# Side-chain changes in a minibinder against a pilus assembly protein

The target was a pilus assembly protein, or possibly one domain of it.

Target sequence: MVEHDFRYSLMNPQHTLTECRALVPGRYQVTGNGGSIRNNDVLVVTLKGSKDLSMRLTVETVRHLINPPGQWVAVASGPVFGELAIHTWNVNCDSCAKALSFEFAVDAKLGNKAEKPAATARIAELGWTTVGEKHLCPTCQEPA

Starting minibinder: GSIEEYLEIIRRLIEEATEESVKESEKLTEELLRLAKSEEDRRYALREIRQAIVNVMIKYQKDERVMKILYDAFMKIRESNPYNVF

Predicted structure:
């Protein structure tokens, strides 16, 4: 199992993706260039409309094209998302006022109610602590 | 078909890799998407156009000006494409 990083891949066009679309929830058709992509390898991709959000897709099948060489087509599985709504929110540390601007994704079918839980999960993933309506940056968190 | 005729012209314009030729390719892409009869055809066309841009970027990878023109064109298609999560 090899992990292939295709985030910001246009800086190296010989190693880039050209399409990633859902076939059904959780399965994607992916086309790209570069790498020795094999079954069970992982593709890391940046989501459209996002600067920092990514998905990890596990390759189920891949077909390498002869002309042009280096191009491939894969079917891969990953997170089960509907159409994604990407939001950018801001929070401040309640101790030192350090600002965090962050992105998070929600399934658009879930509506506004899913936004706060998803944002809270993303804040925690970035190393911040949330208690009630207060947030603390990693520096202001209590020691172990 | 008419999709393939448009794609051939669009590929040539992208391969020319000037600001003017790429801008013309964007206009033809809009025309192609309006004329396409199915969602499958529009997805196919957009995938082929993105690959054409990448092919030229590979060819001119050390030319900073060409790379910027093509990067900007690729990003426009990526951000406006409803069929792609990438």

All structures and binding changes described here were computed predictions, not measurements.

## 1. V54Q and I58Q

In binder helix 3, V54 rested on target T16, and I58 on target P13 and Q14. With V54Q and I58Q adopted, the target was predicted to be held far more weakly. No reliable pose emerged, perhaps because polar amides replaced a hydrophobic patch.

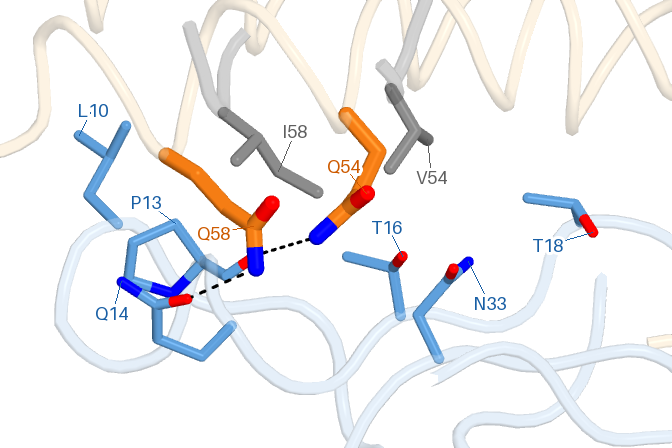
V54Q and I58Q near target P13, Q14 and T16, with old side chains gray, new ones orange and target residues blue. The close-ups each come from a single predicted structure, whose polar contacts are dashed; the text counts only contacts that most of the models share.

## 2. R50Y and Q51R

On the same helix, R50 packed against target T18 and hydrogen-bonded to its backbone, while Q51 touched T18 and bonded to target N33 and Q71. Carrying R50Y and Q51R, the binder was expected to attach less firmly. Its placement became uncertain; either mutation could have disrupted these hydrogen bonds.

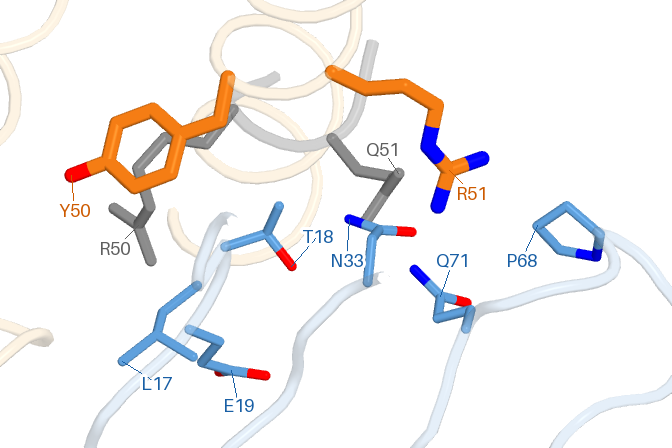
R50Y and Q51R near target T18, N33 and Q71.

## 3. I58F and M67Q

Binder I58 and M67, the latter in helix 4, both lay against target P13, with I58 also reaching Q14. Relative to the parent (the best design so far), I58F with M67Q lowered predicted affinity. No dependable pose resulted, but the proline may prefer compact or flexible nonpolar partners.

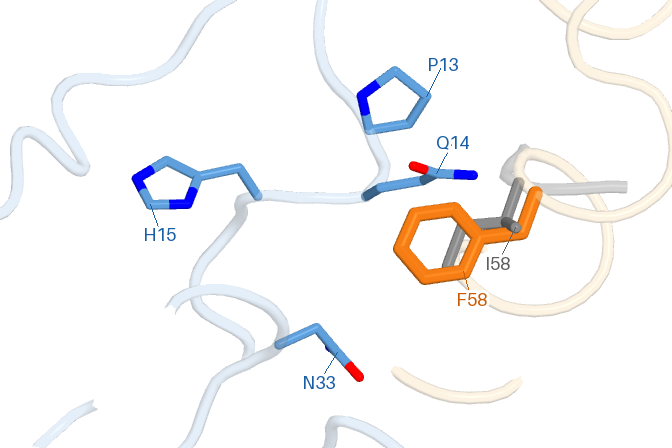
I58F near target P13 and Q14.

## 4. V54E, R78H and P82Q

Binder V54 covered target T16, R78 in helix 4 grazed target T46, L47 and K48, and loop residue P82 brushed K48. Together, V54E, R78H and P82Q greatly hindered modelled binding, leaving the pose unresolved. As in step 1, a polar group at position 54 was a plausible but unisolated cause.

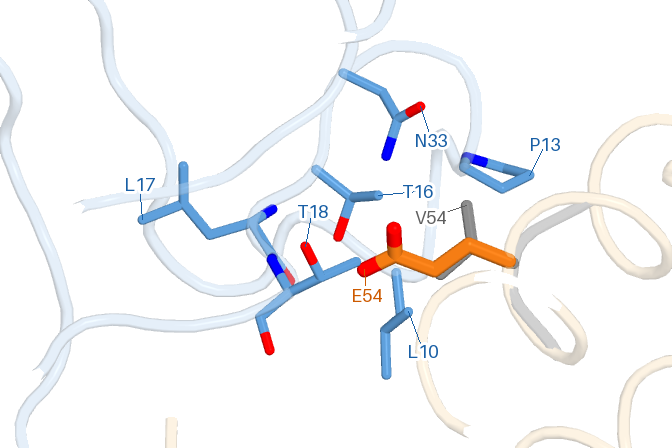
V54E near target T16, with the variant laid onto the earlier design's pose.

## 5. V85W and F86A

In the binder's terminal loop, V85 paired backbones with target C20 and packed against C20 and Y28, while F86 touched target C20 and V45. With V85W and F86A, the target was predicted to be held more tightly, and this design became the parent.

W85 kept the pairing, added another with target K48, and lay against target A22, Y28, F81 and L84. A86 still touched C20 and V45, and its backbone bonded to target Y8. The indole probably filled a hydrophobic pocket while alanine made room, though their contributions were not separated.

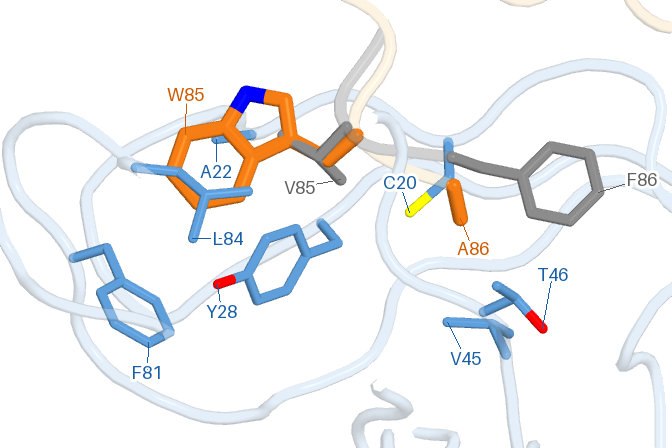
V85W and F86A near target C20, A22, Y28, V45, F81 and L84.

## 6. Y71W

In the new parent, Y71 of helix 4 lay against target Y8 and L10. Carrying Y71W, the binder was predicted to attach more firmly, and the mutation was kept. W71 also reached target S9, suggesting that the broader ring covered this loop better. Binder N84 gained packing with target E19, although binder R47, Q51 and R78 lost contacts.

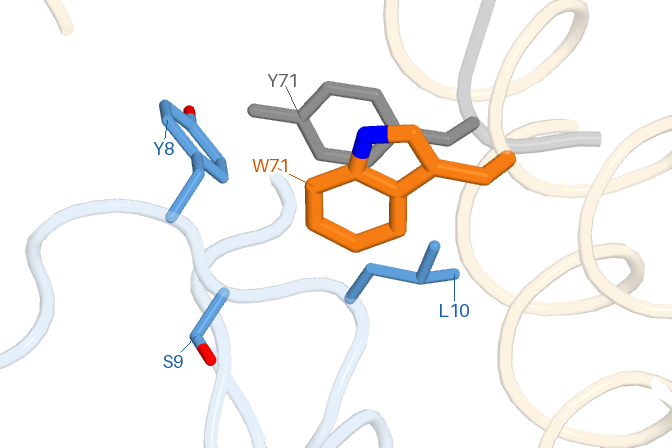
Y71W beside target Y8, S9 and L10.

## 7. E39D

E39, in binder helix 3, had no persistent target contact. Against the parent, E39D reduced computed affinity. D39 made no steady contact either, yet binder R78 left target K48 and binder N81 lost a hydrogen bond to target E19. The contacts did not explain how a distant mutation had this effect.

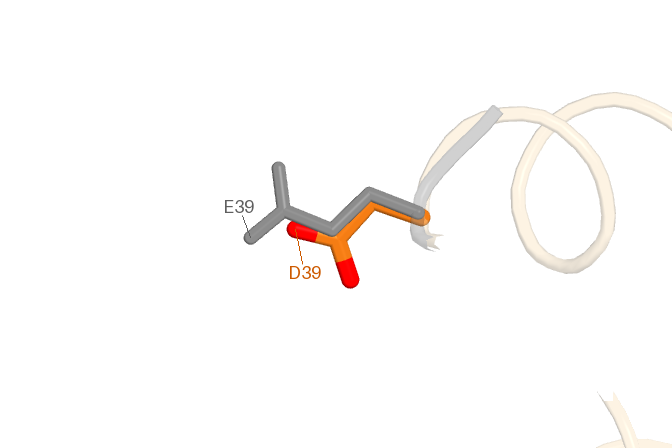
E39D, with no target residue close enough to draw.

## 8. E79I

E79, in binder helix 4, lay against target K48. For this binder, E79I was predicted to hinder binding severely. I79 kept no stable contact, binder R50 lost hydrogen bonds to target Y8 and L17, and binder Q51 left target Q71. A carboxylate probably suited the positively charged lysine better than a hydrocarbon did.

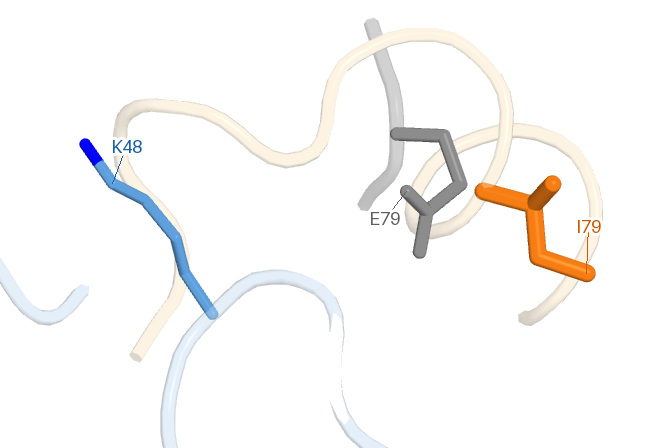
E79I near target K48.

## 9. M57Q and A86L

M57 in binder helix 3 touched target P13, while A86 touched target C20 and V45 and bonded to Y8. With M57Q and A86L, the expected hold on the target was much weaker. Q57 stayed on P13, but L86 retained only C20, and binder R50 and W71 lost contact with target Y8. Leucine may have crowded the terminus, although Q57 could share the blame.

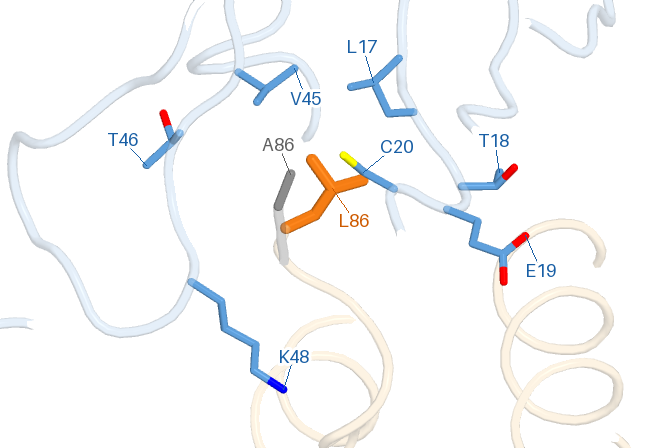
A86L near target C20 and V45.

## 10. R78F

Binder R78 now packed against target Y8 and K48. Bearing R78F, the binder was modelled as attaching less firmly. F78 kept only Y8, and binder R50 and N81 lost hydrogen bonds. A rigid, nonpolar ring seemed less suited than flexible arginine to this partly polar surface.

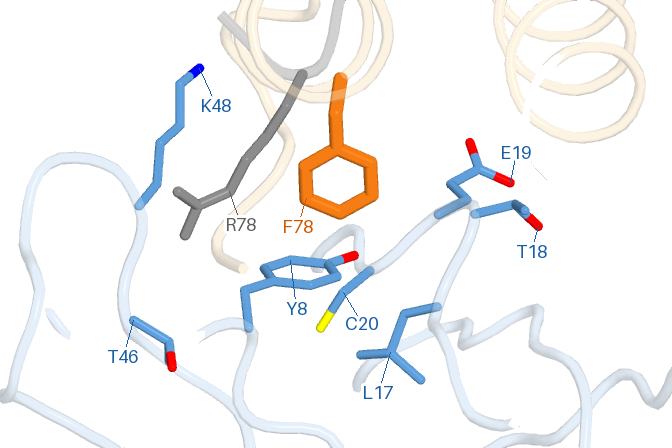
R78F near target Y8, T46 and K48.

## 11. Q61K, W85I and A86F

Binder loop residue Q61 skimmed target P13 and Q14, W85 occupied the pocket at target Y28, and A86 sat by target V45. Compared with the parent, Q61K, W85I and A86F sharply lowered predicted affinity.

K61 merely grazed Q14. I85 lost target A22, F81 and L84 and the K48 backbone pairing, while F86 spread onto target Y28, M55 and L57. Bulk at position 86 apparently could not replace tryptophan at 85.

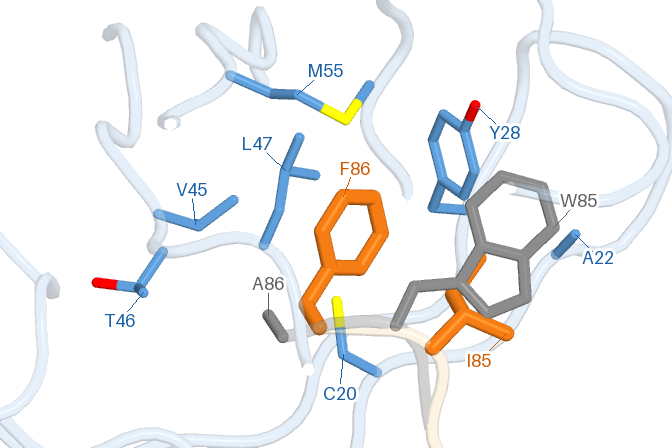
W85I and A86F near target C20, A22, Y28, V45 and M55.

## 12. Q51H, N81H and N84Y

Binder Q51 bonded to target N33 and touched Q71. In the terminal loop, N81 bonded to target E19 and K48, and N84 to target K48 and the C20 backbone. Combined, Q51H, N81H and N84Y strongly hindered computed binding.

H51 shifted its hydrogen bond to Q71, H81 disengaged, and Y84 packed against target C20 and T46 to K48 without the former bonds. The added packing probably failed to compensate for the loop's lost hydrogen bonds.

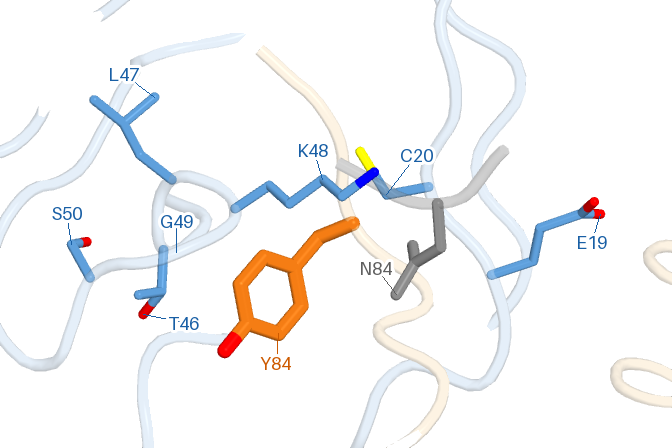
N84Y near target C20, T46, L47 and K48.

## 13. R43V and Y83G

R43 in binder helix 3 packed against target R21 despite their like charges, and loop residue Y83 brushed target E19 to R21. With R43V and Y83G, the target was predicted to be held more weakly. V43 still touched R21 and G83 stayed peripheral, but binder A86 lost its bond to target Y8. Glycine may have loosened the loop, outweighing any relief of repulsion.

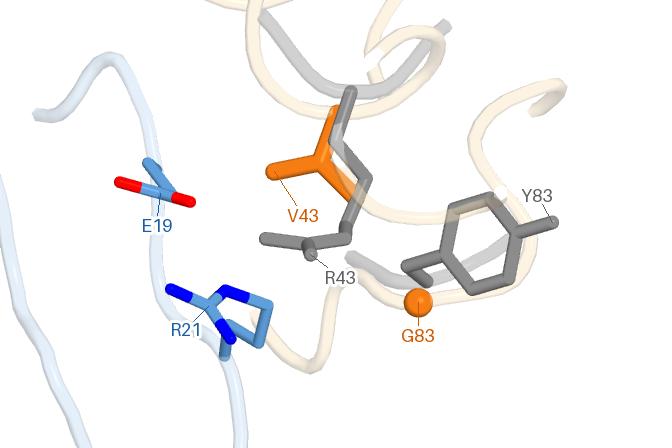
R43V and Y83G near target E19 and R21.

## 14. N55R

N55, in binder helix 3, only grazed target P68. Carrying N55R, the binder was expected to attach far less firmly. R55 found no lasting partner, and the contacts of binder Q51, R78 and N81 shifted. These small changes did not account for so large a loss.

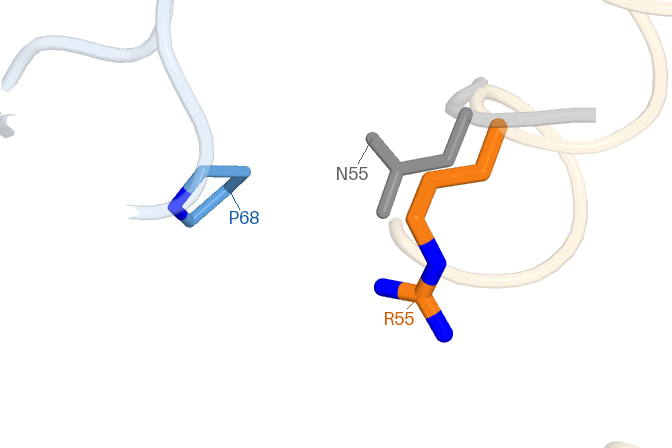
N55R near target P68.

## 15. M75D, Y83F and N84F

M75 in binder helix 4 rested on target Y8, Y83 was peripheral, and N84 bonded to target C20 and K48. Against the parent, M75D, Y83F and N84F greatly reduced predicted affinity. No trustworthy pose remained; a charge placed against Y8 and the loss of the N84 amide were both possible causes.

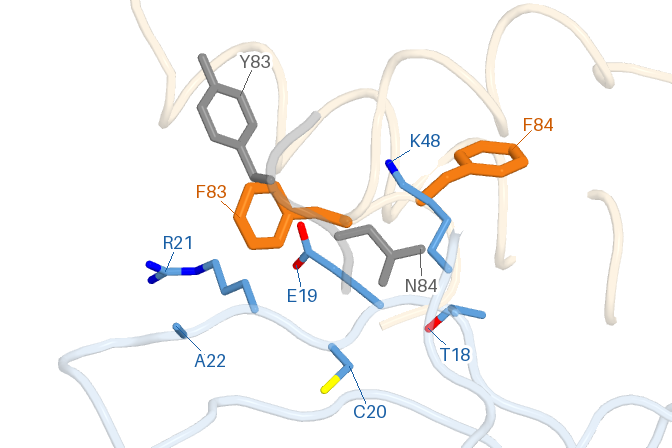
N84F and Y83F near target E19, C20 and K48, with the variant laid onto the earlier design's pose.

## 16. R50Y, E79G and A86L

Binder R50 bonded to target Y8 and the L17 and T18 backbone, E79 touched target K48, and A86 adjoined target C20 and V45. Together, R50Y, E79G and A86L badly hindered modelled binding, and the pose was indeterminate. Each position had featured in an earlier loss, so none could be singled out.

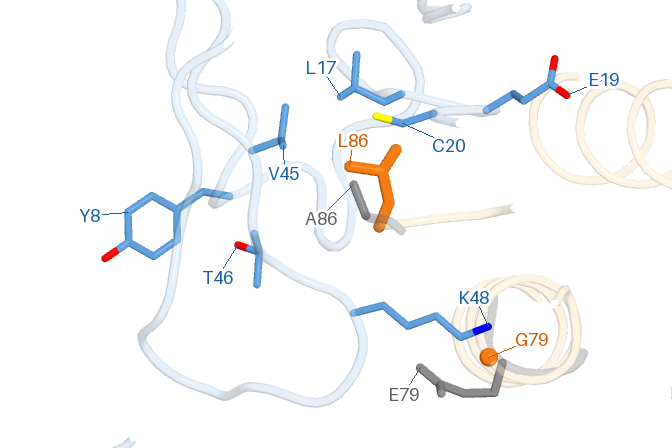
A86L and E79G near target C20, V45 and K48.

## 17. Q51F and N84G

Binder Q51 bonded to target N33, while N84 touched target E19 and bonded to C20 and K48. With Q51F and N84G, the predicted hold on the target weakened. F51 packed against target T18, T31, G32 and Q71, but G84 scarcely reached C20 and K48. Again, wider packing apparently did not repay lost hydrogen bonds.

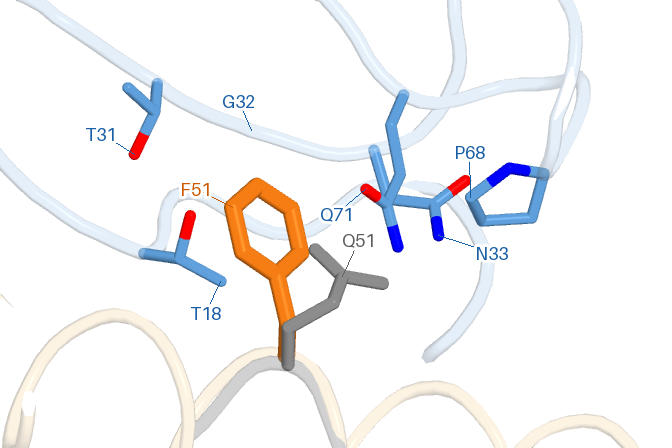
Q51F near target T18, T31, G32 and Q71.

## 18. W85P and A86F

Binder W85 paired backbones with target C20 and K48 and filled the Y28 pocket, with A86 beside target V45. Carrying W85P and A86F, the binder was predicted to attach less firmly. P85 touched target C20, M55 and F81 but lost the C20 pairing, plausibly because proline lacks a backbone NH. F86 lay on target L17 and T18 instead, and binder R50 lost hydrogen bonds.

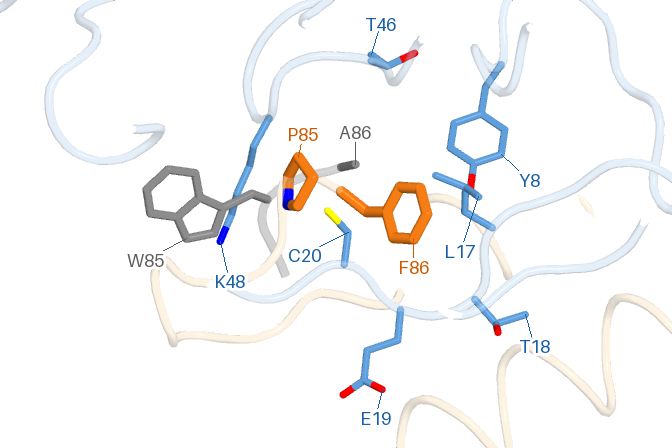
W85P and A86F near target L17, T18, C20 and K48.

## 19. L13A, R47K and F74D

L13 in binder helix 1 made no steady target contact, R47 in helix 3 formed a salt bridge with target E19 near the like-charged R21, and F74 in helix 4 packed against target Y8. Relative to the parent, L13A, R47K and F74D raised predicted affinity, and all were retained.

A13 stayed clear of the target. K47 packed against target E19 and T31, with neither the salt bridge nor the close approach to R21. D74 hydrogen-bonded to Y8, as did the binder M75 backbone, while binder R50 released it; binder E79 gained a bond to the target G49 backbone. Better polar pairing around Y8 or reduced repulsion may have helped, but no mutation was isolated.

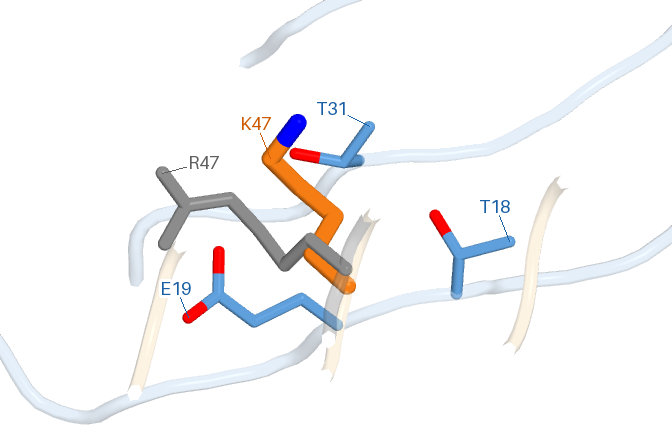
R47K near target T18, E19 and T31.

## The resulting design

The best design combined L13A, R47K, Y71W, F74D, W85 in place of valine and A86 in place of phenylalanine. It was predicted to bind far better than the starting design, with a confidently modelled interface.

Final sequence: GSIEEYLEIIRRAIEEATEESVKESEKLTEELLRLAKSEEDRRYALKEIRQAIVNVMIKYQKDERVMKILWDADMKIRESNPYNWA

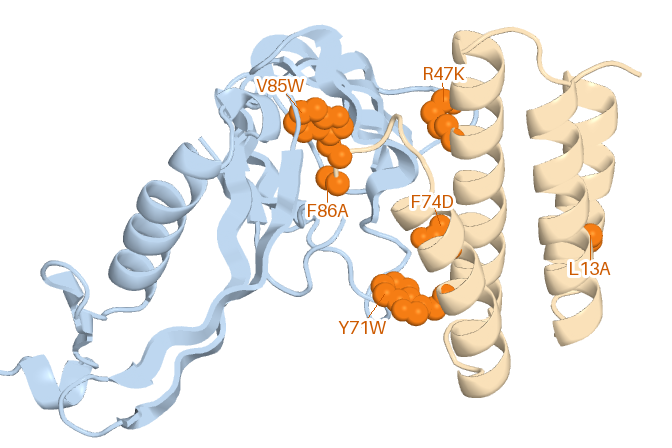
The final complex, with the target pale blue, the binder pale orange and side chains that differ from the start as orange spheres.

## What the predictions favored

The predictions favored a terminal loop paired with the backbone of target C20 and K48. This loop did best with asparagines at binder positions 81 and 84, tryptophan at 85 against target A22, Y28, F81 and L84, and a small residue at 86. Along the target's Y8 to L10 loop, tryptophan at binder position 71 had the clearest individual support, accompanied by M75, R78 and a hydrogen-bonding D74.

Elsewhere, the favored binder had hydrogen-bonding R50 and Q51 facing target L17, T18, N33 and Q71, lysine at 47 by target E19, and glutamate at 79 near target K48 and G49. It kept nonpolar V54, M57, I58 and M67 toward the target's P13 to T16 stretch.

The predictions disfavored polar replacements in that nonpolar patch, aromatic rings in place of hydrogen-bonding side chains, and bulk at binder position 86 in place of tryptophan at 85, although most of this evidence came from combined mutations. E39D and N55R showed that even positions with little or no target contact could lower predicted affinity.